# Fitting a minibinder to a mixed surface on SETD9

A surface that mixes oily and polar groups poses a chemical problem. Covering its hydrocarbon releases water favorably, but covering a polar group costs energy unless a new partner takes the water's place. The site considered here, on human SET domain-containing protein 9 (SETD9), presented such a mixture, with aromatic, aliphatic, polar and charged residues spread over helices and loops.

The target sequence was: MPGRLLRGLWQRWRRYKYRFVPWIALNLSHNPRTLRYVPEESKDKVISDEDVLGTLLKVFQALFLNDFNKQSEILSMLPESVKSKYQDLLAVEHQGVKLLENRHQQQSTFKPEEILYKTLGFSVAQATSSLISAGKGVFVTKGLVPKGAVVSMYPGTVYQKYEPIFFQSIGNPFIFRCLDGVLIDGNDKGISKVVYRSCNGRDRLGPLKMSDSTWLTSEIHNPLAVGQYVNNCSNDRAANVCYQEFDVPAVFPIELKQYLPNIAYSYDKQSPLRCVVLVALRDINQGEELFSNYYTIVS

The starting design was an 85-residue minibinder: KVRITIEGSKVDDKATKKIQQIIDRAIQIAVSLGGRVYIEIRYSGKTFTVKITVEGLSEEDAERFAEQIRKIAEQLGVKVEVTIE

Predicted starting complex, target first:
Amino acid sequence: MPGRLLRGLWQRWRRYKYRFVPWIALNLSHNPRTLRYVPEESKDKVISDEDVLGTLLKVFQALFLNDFNKQSEILSMLPESVKSKYQDLLAVEHQGVKLLENRHQQQSTFKPEEILYKTLGFSVAQATSSLISAGKGVFVTKGLVPKGAVVSMYPGTVYQKYEPIFFQSIGNPFIFRCLDGVLIDGNDKGISKVVYRSCNGRDRLGPLKMSDSTWLTSEIHNPLAVGQYVNNCSNDRAANVCYQEFDVPAVFPIELKQYLPNIAYSYDKQSPLRCVVLVALRDINQGEELFSNYYTIVS
Amino acid sequence: KVRITIEGSKVDDKATKKIQQIIDRAIQIAVSLGGRVYIEIRYSGKTFTVKITVEGLSEEDAERFAEQIRKIAEQLGVKVEVTIE
């Protein structure tokens, strides 16, 4: 029987062996695996993390308030520190409930694309790409995108560099590799879709979702969450956006997490949630398609 | 509630493709019956475990679904455990 010292070393070894399992998930030789990655030079950020955070909070806050009737129920279940941010609106909502009872009982909410336009001065949406063989692309549908604006987000399940991505990587062109090896699976179909929904269900706080799952549907609630459909640049189509990595800070408002189109595969909270935003490299006019610079590895 | 558990050993690409076919078919059938599908994949050393949970099926549809999955797994030569809760 191993002694006390050998037992301790054996248990430390058991904890470490699971760190190396991801290598098995990458060894499926019969199906091509594709991996999107950016050049190392792309580590230079166009805008600060504070500017990314400020933009996301501004958009997510506007989306939240657009549907405030449903959110007031969720707020009742959250700490007072969260509810106090909305106390004036809760008072107006109480008065507005009485007014709605005296008026016709319907109030139009704006579509998410309209909220994006009202908030940032532009809107984006997916549509058939201007490139013949590319399928879907992402277009500026309204307004002007200024240089340095956050235009889109890359959605999907986030895997730490030691976590296995196994069945999800088979025949999947939407796996994005961050500079440090973190992976984001942006596929809105098949096992990838179900994995994302499963993680979303795992992390729910009562009626409040801790991520946005609507990017997996035809009616998305976060209109930025279309970045997996931004096509690669070419000689004829220069890149007009770049990818920029952003870690969600611990202070991110809990009531706004429902609009983050990313969720960690592992429930282990040792690492911050990675997001990837797309940032405009120049002014982008209405009607233009977005193009980014990435490489594809096929193995 | 229907639970499907599939265990595999890591080295055989052909077995992995068969398990992927079972996962894809299970998702497809469950969604067509109006079920909500959840999936968890765990790795432990040289093995993996896939757990699929389907909620929101009638008792009759759950039994039919379970039998369809058992048949598909048998045709592919893959052991699965299917339980109804």

The binder's first helix and its second and third strands covered target F166, F167 and their neighbors, while the second strand made backbone hydrogen bonds to target S198 and Y265. Each trial made one or more replacements in the template, meaning the best design so far, and was judged against it. All structures and changes in binding were predicted by computation, and none was checked by experiment.

## Trial 1: K10M

Binder K10, in a loop, had no steady contact with the target. Its replacement by methionine was predicted to stabilize the complex, and K10M entered the template. M10 packed against target W23 and F166. A flexible, uncharged side chain probably suited these aromatic rings better than the strongly hydrated lysine.

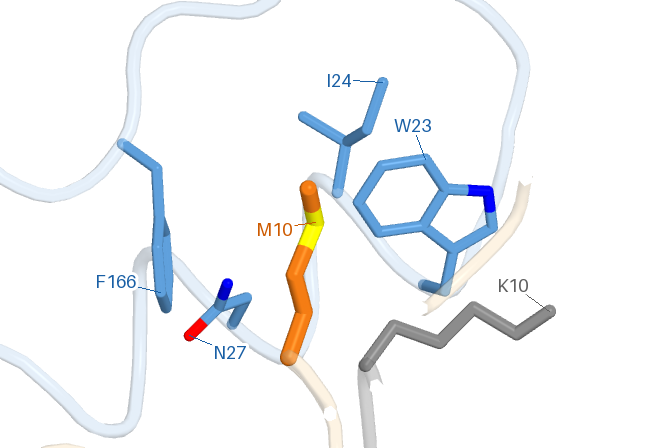
K10M is shown with the old side chain in gray, the new one in orange, and target W23, I24, N27 and F166 in blue. The close-ups each come from a single predicted structure, whose polar contacts are dashed; the text counts only contacts that most of the models share.

## Trial 2: Y38Q

Glutamine replaced binder Y38, which rested on target S198 from the second strand. The variant was inferior by the score, so tyrosine stayed. Q38 still touched S198, and new contacts appeared around binder M10, V11 and D13. The contacts therefore did not explain the loss, although tyrosine's greater preference for strands may have mattered.

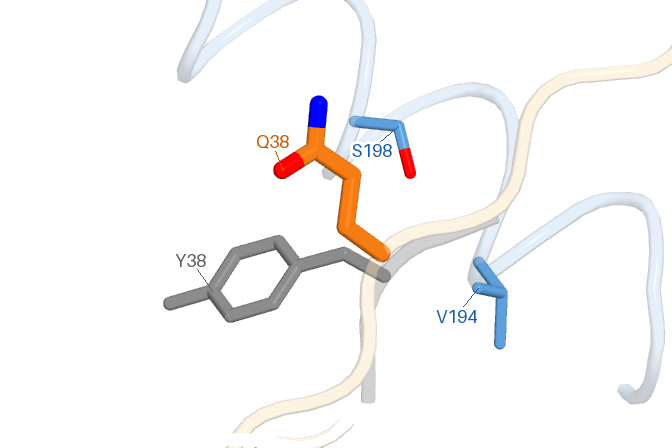
Y38Q is shown beside target V194 and S198.

## Trial 3: V31Q

Binder V31, in the first helix, lacked a steady target partner and was changed to glutamine. Predicted stability was essentially unchanged, and the template was kept. Q31 only grazed target V194 and R197, while nonpolar contacts elsewhere were both gained and lost. The neutral amide apparently reached the target without forming a useful interaction.

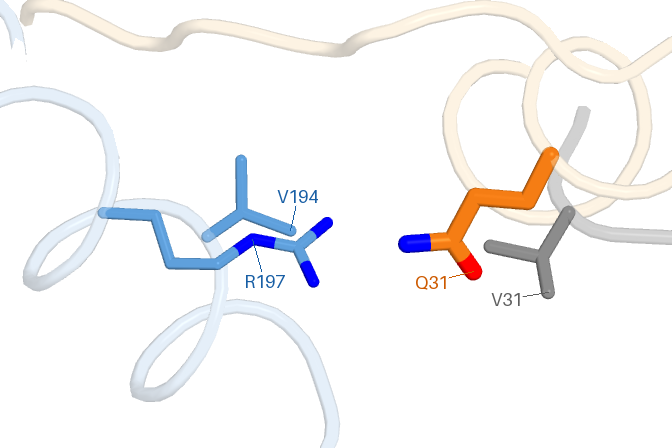
V31Q is shown with target V194 and R197.

## Trial 4: V31E

The same unengaged valine was next replaced by glutamate. This variant was superior by the score and became the template. E31 formed a salt bridge with target R197, although binder M10 lost contact with target W23. Because glutamate and glutamine have nearly the same size and reach, the comparison pointed to the negative charge as the source of the gain.

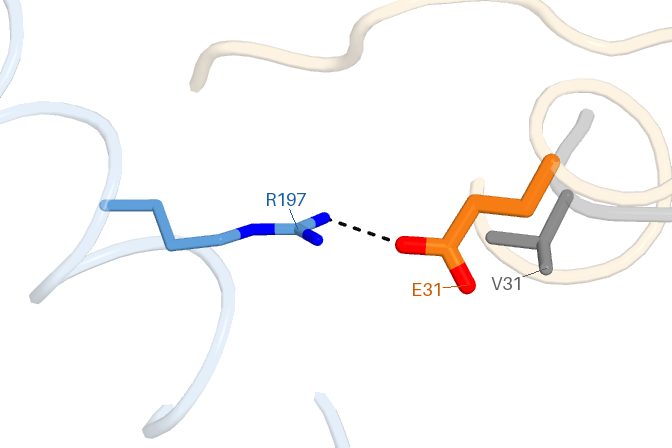
V31E is shown with target R197.

## Trial 5: Q20I

Binder Q20, in the first helix, lay against target F167 and I170. Isoleucine in its place was predicted to destabilize the complex slightly and was not adopted. I20 touched the same residues, but among other shifts, binder D13 lost its hydrogen bond to target H30 and binder I39 parted from target I191. A shorter, branched hydrocarbon seemed to offer no advantage here, despite its nonpolar neighbors.

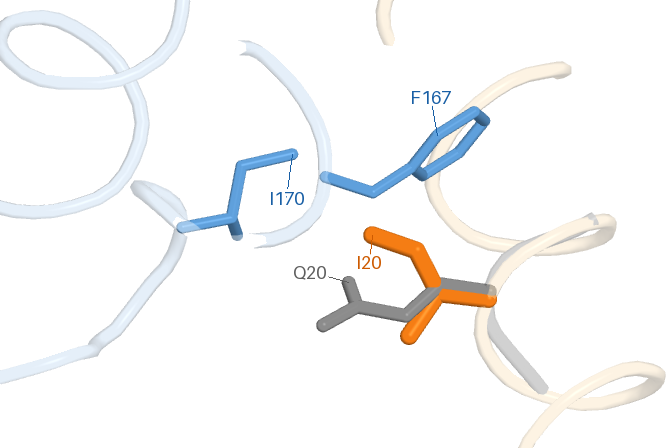
Q20I is shown near target F167 and I170, with the old binder superimposed on the new pose.

## Trial 6: Q20R

Arginine was then tried in place of Q20, against the same target F167 and I170. The replacement was predicted to stabilize the complex and was carried forward. R20 kept the packing on F167 and donated hydrogen bonds to the backbone of both residues. Its long side chain probably reached carbonyl oxygens that glutamine had not engaged and isoleucine could not satisfy. Even a hydrophobic residue offers polar partners through its backbone.

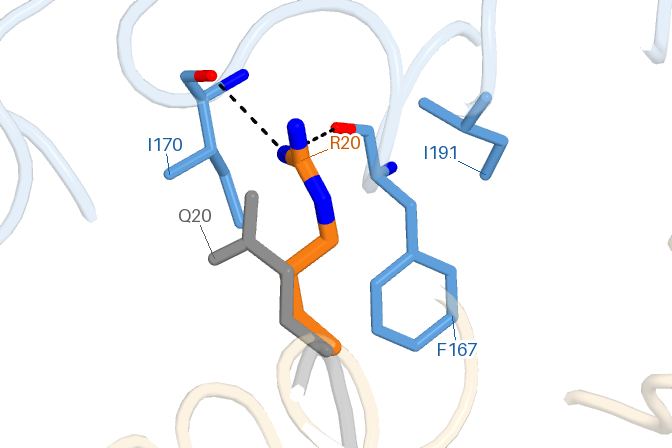
Q20R is shown with target F167, I170 and I191.

## Trial 7: T16V/I23L

Two positions in the binder's first helix changed together: T16, which touched target F166 and F167, became valine, and I23, which touched target F167 and I191, became leucine. By the score, the pair was inferior, and both were discarded. V16 retained only F166 and L23 only F167, while binder M10 left F166 for target Y18. Thinner coverage of the hydrophobic patch was a likely cause, but neither replacement could be blamed alone.

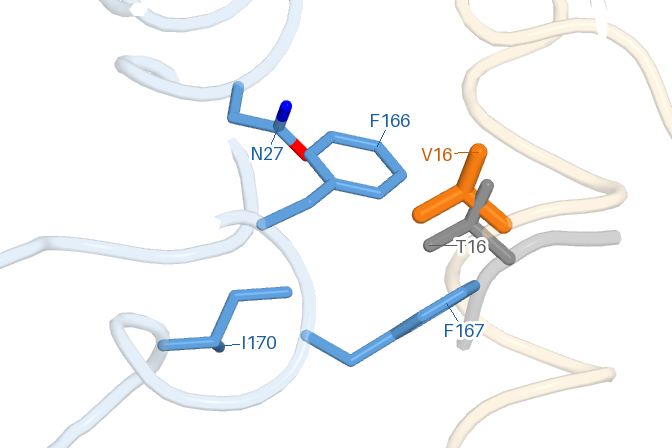
T16V is shown with target N27, F166, F167 and I170.

## Trial 8: K17M

Methionine replaced binder K17, a first-helix residue that just brushed target N31. The variant scored about level with the template and was set aside. M17 packed against target I170, but the accompanying changes included loss of the hydrogen bond from binder R20 to that residue's backbone. Gains and losses may have cancelled.

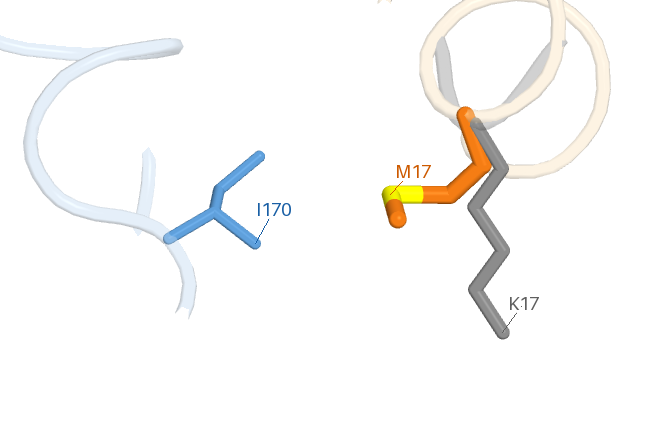
K17M is shown beside target I170, with the old binder superimposed on the new pose.

## Trial 9: K17L

Leucine was also substituted for K17 and its marginal contact with target N31. No appreciable change in stability was predicted, so lysine remained. L17 reached target I170, and binder M10 and Y43 met target W23, while binder I41 lost contact with target F167. Touching I170 from this position again appeared to bring little net benefit.

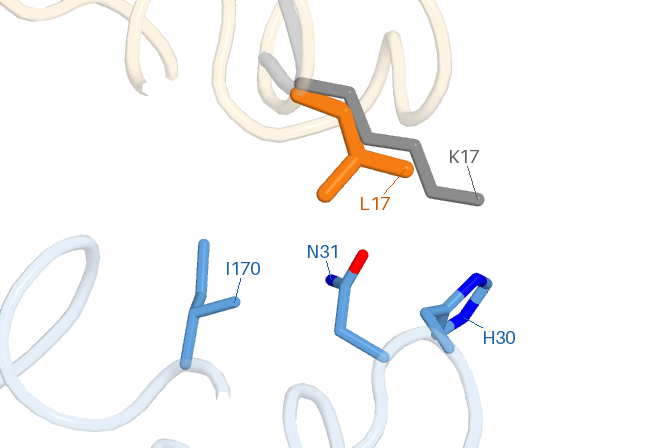
K17L is shown with target H30, N31 and I170.

## Trial 10: I41Q

Binder I41, in the second strand, leaned on target F167 and made a backbone hydrogen bond to target Y265. Its replacement by glutamine was neutral by the score and was not retained. Q41 preserved the backbone bond and exchanged the packing for a hydrogen bond to target Q168. That bond perhaps only repaid the lost packing and the cost of dehydrating the amide.

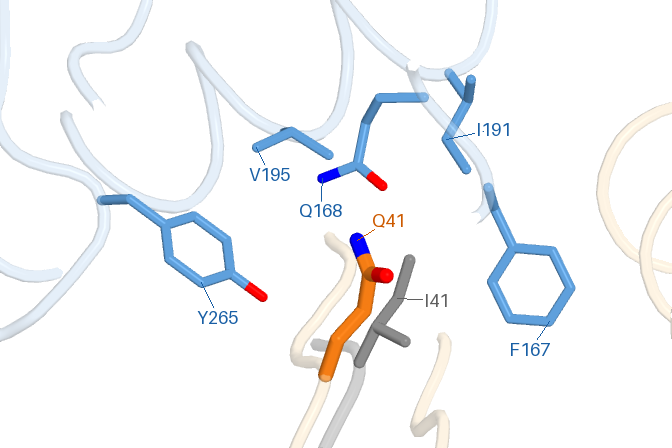
I41Q is shown among target F167, Q168, I191, V195 and Y265.

## Trial 11: K17V

Binder K17, still in glancing contact with target N31, was changed to valine. The complex was predicted to be about as stable as before, and the template stood. V17 likewise only skimmed N31. The similar results for long, short, charged and neutral side chains suggested a peripheral position.

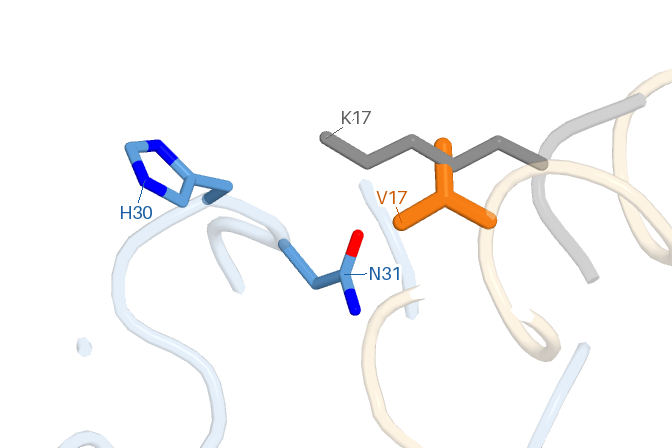
K17V is shown with target H30 and N31.

## Trial 12: D13L/T16M/R36E

Three binder residues changed at once. In the first helix, leucine replaced D13, which packed against and hydrogen-bonded to target H30, and methionine replaced T16, which touched target F166 and F167. In the second strand, glutamate replaced R36, which had no steady target contact. The combination was predicted to stabilize the complex and became the template.

L13 settled against target L26, M16 kept both phenylalanines, and E36 found no steady partner. Binder R20 also gained packing on target I170, while binder F48 lost target F166. Greater burial of nonpolar surface along the helix was a plausible explanation, but no replacement was tested alone, and an indirect effect of E36 remained possible.

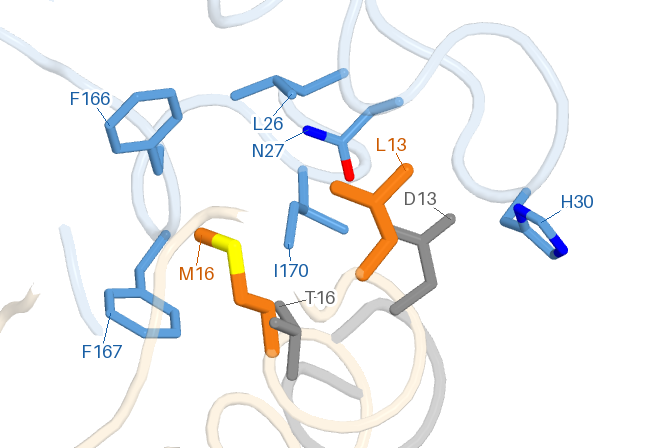
D13L and T16M are shown with target L26, N27, H30, F166, F167 and I170.

## Trial 13: V37Q

Glutamine replaced binder V37, which contacted target V194 from the second strand. The score was effectively a tie, and valine was kept. Q37 maintained that contact and added a hydrogen bond to target R197. However, binder E31 lost a salt bridge that it had by then formed with target K193, and binder M10 left target F166. These losses may have offset the new bond.

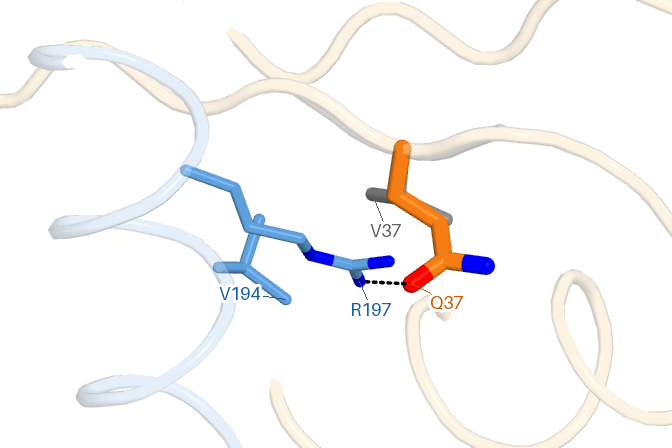
V37Q is shown with target V194 and R197.

## Trial 14: K17T

In this template, binder K17 had no steady target contact. Replacing it with threonine was predicted neither to stabilize nor to destabilize the complex appreciably, and the change was dropped. T17 also lacked a steady partner, consistent with a position that contributed little to the interface.

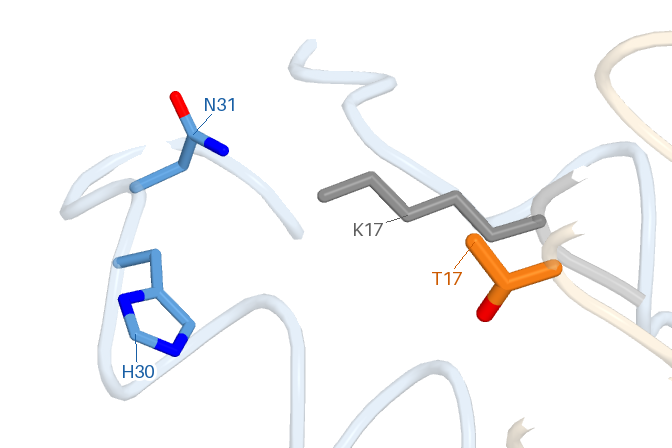
K17T is shown with target H30 and N31.

## What the predictions favored

The best design was that of trial 12, carrying K10M/D13L/T16M/Q20R/V31E/R36E. It was far superior to the starting design by the score, and its interface was predicted with confidence.

Its sequence was: KVRITIEGSMVDLKAMKKIRQIIDRAIQIAESLGGEVYIEIRYSGKTFTVKITVEGLSEEDAERFAEQIRKIAEQLGVKVEVTIE

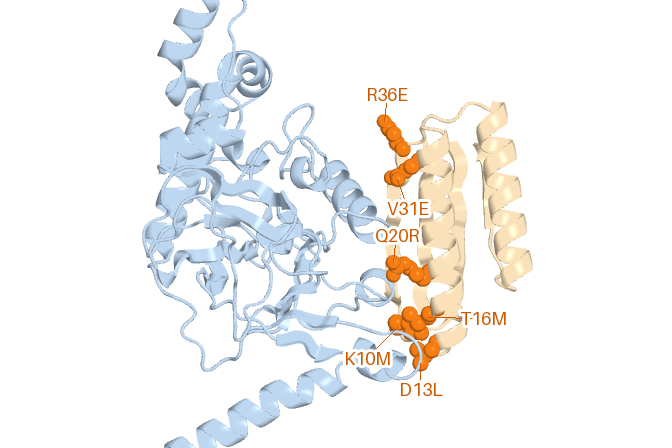
The whole final complex is shown with the target in pale blue, the binder in pale orange, and side chains that differ from the start as orange spheres.

The predictions favored broad nonpolar coverage of the site. Target F167 was surrounded by binder M16, I19, I23, I41, F48 and V50, and target F166 by binder M10, M16 and Y43. Binder I23, I27, V37 and I39 covered the patch formed by target I191, V194 and V195, while binder L13 reached target L26.

Around this center, the favored polar groups had specific partners: arginine at binder position 20 for the backbone of target F167 and I170, and glutamate at position 31 for target K193 and R197. Backbone hydrogen bonds from binder I39 and I41 to target S198 and Y265 anchored the second strand.

The predictions argued against Y38Q, the T16V/I23L pair and, mildly, Q20I. They showed no advantage in the replacements tried at position 17, or in glutamine at positions 31, 37 and 41. Overall, they favored keeping the phenylalanines well covered, placing a long hydrogen-bond donor beside them, and meeting the target's basic residues with a negative charge.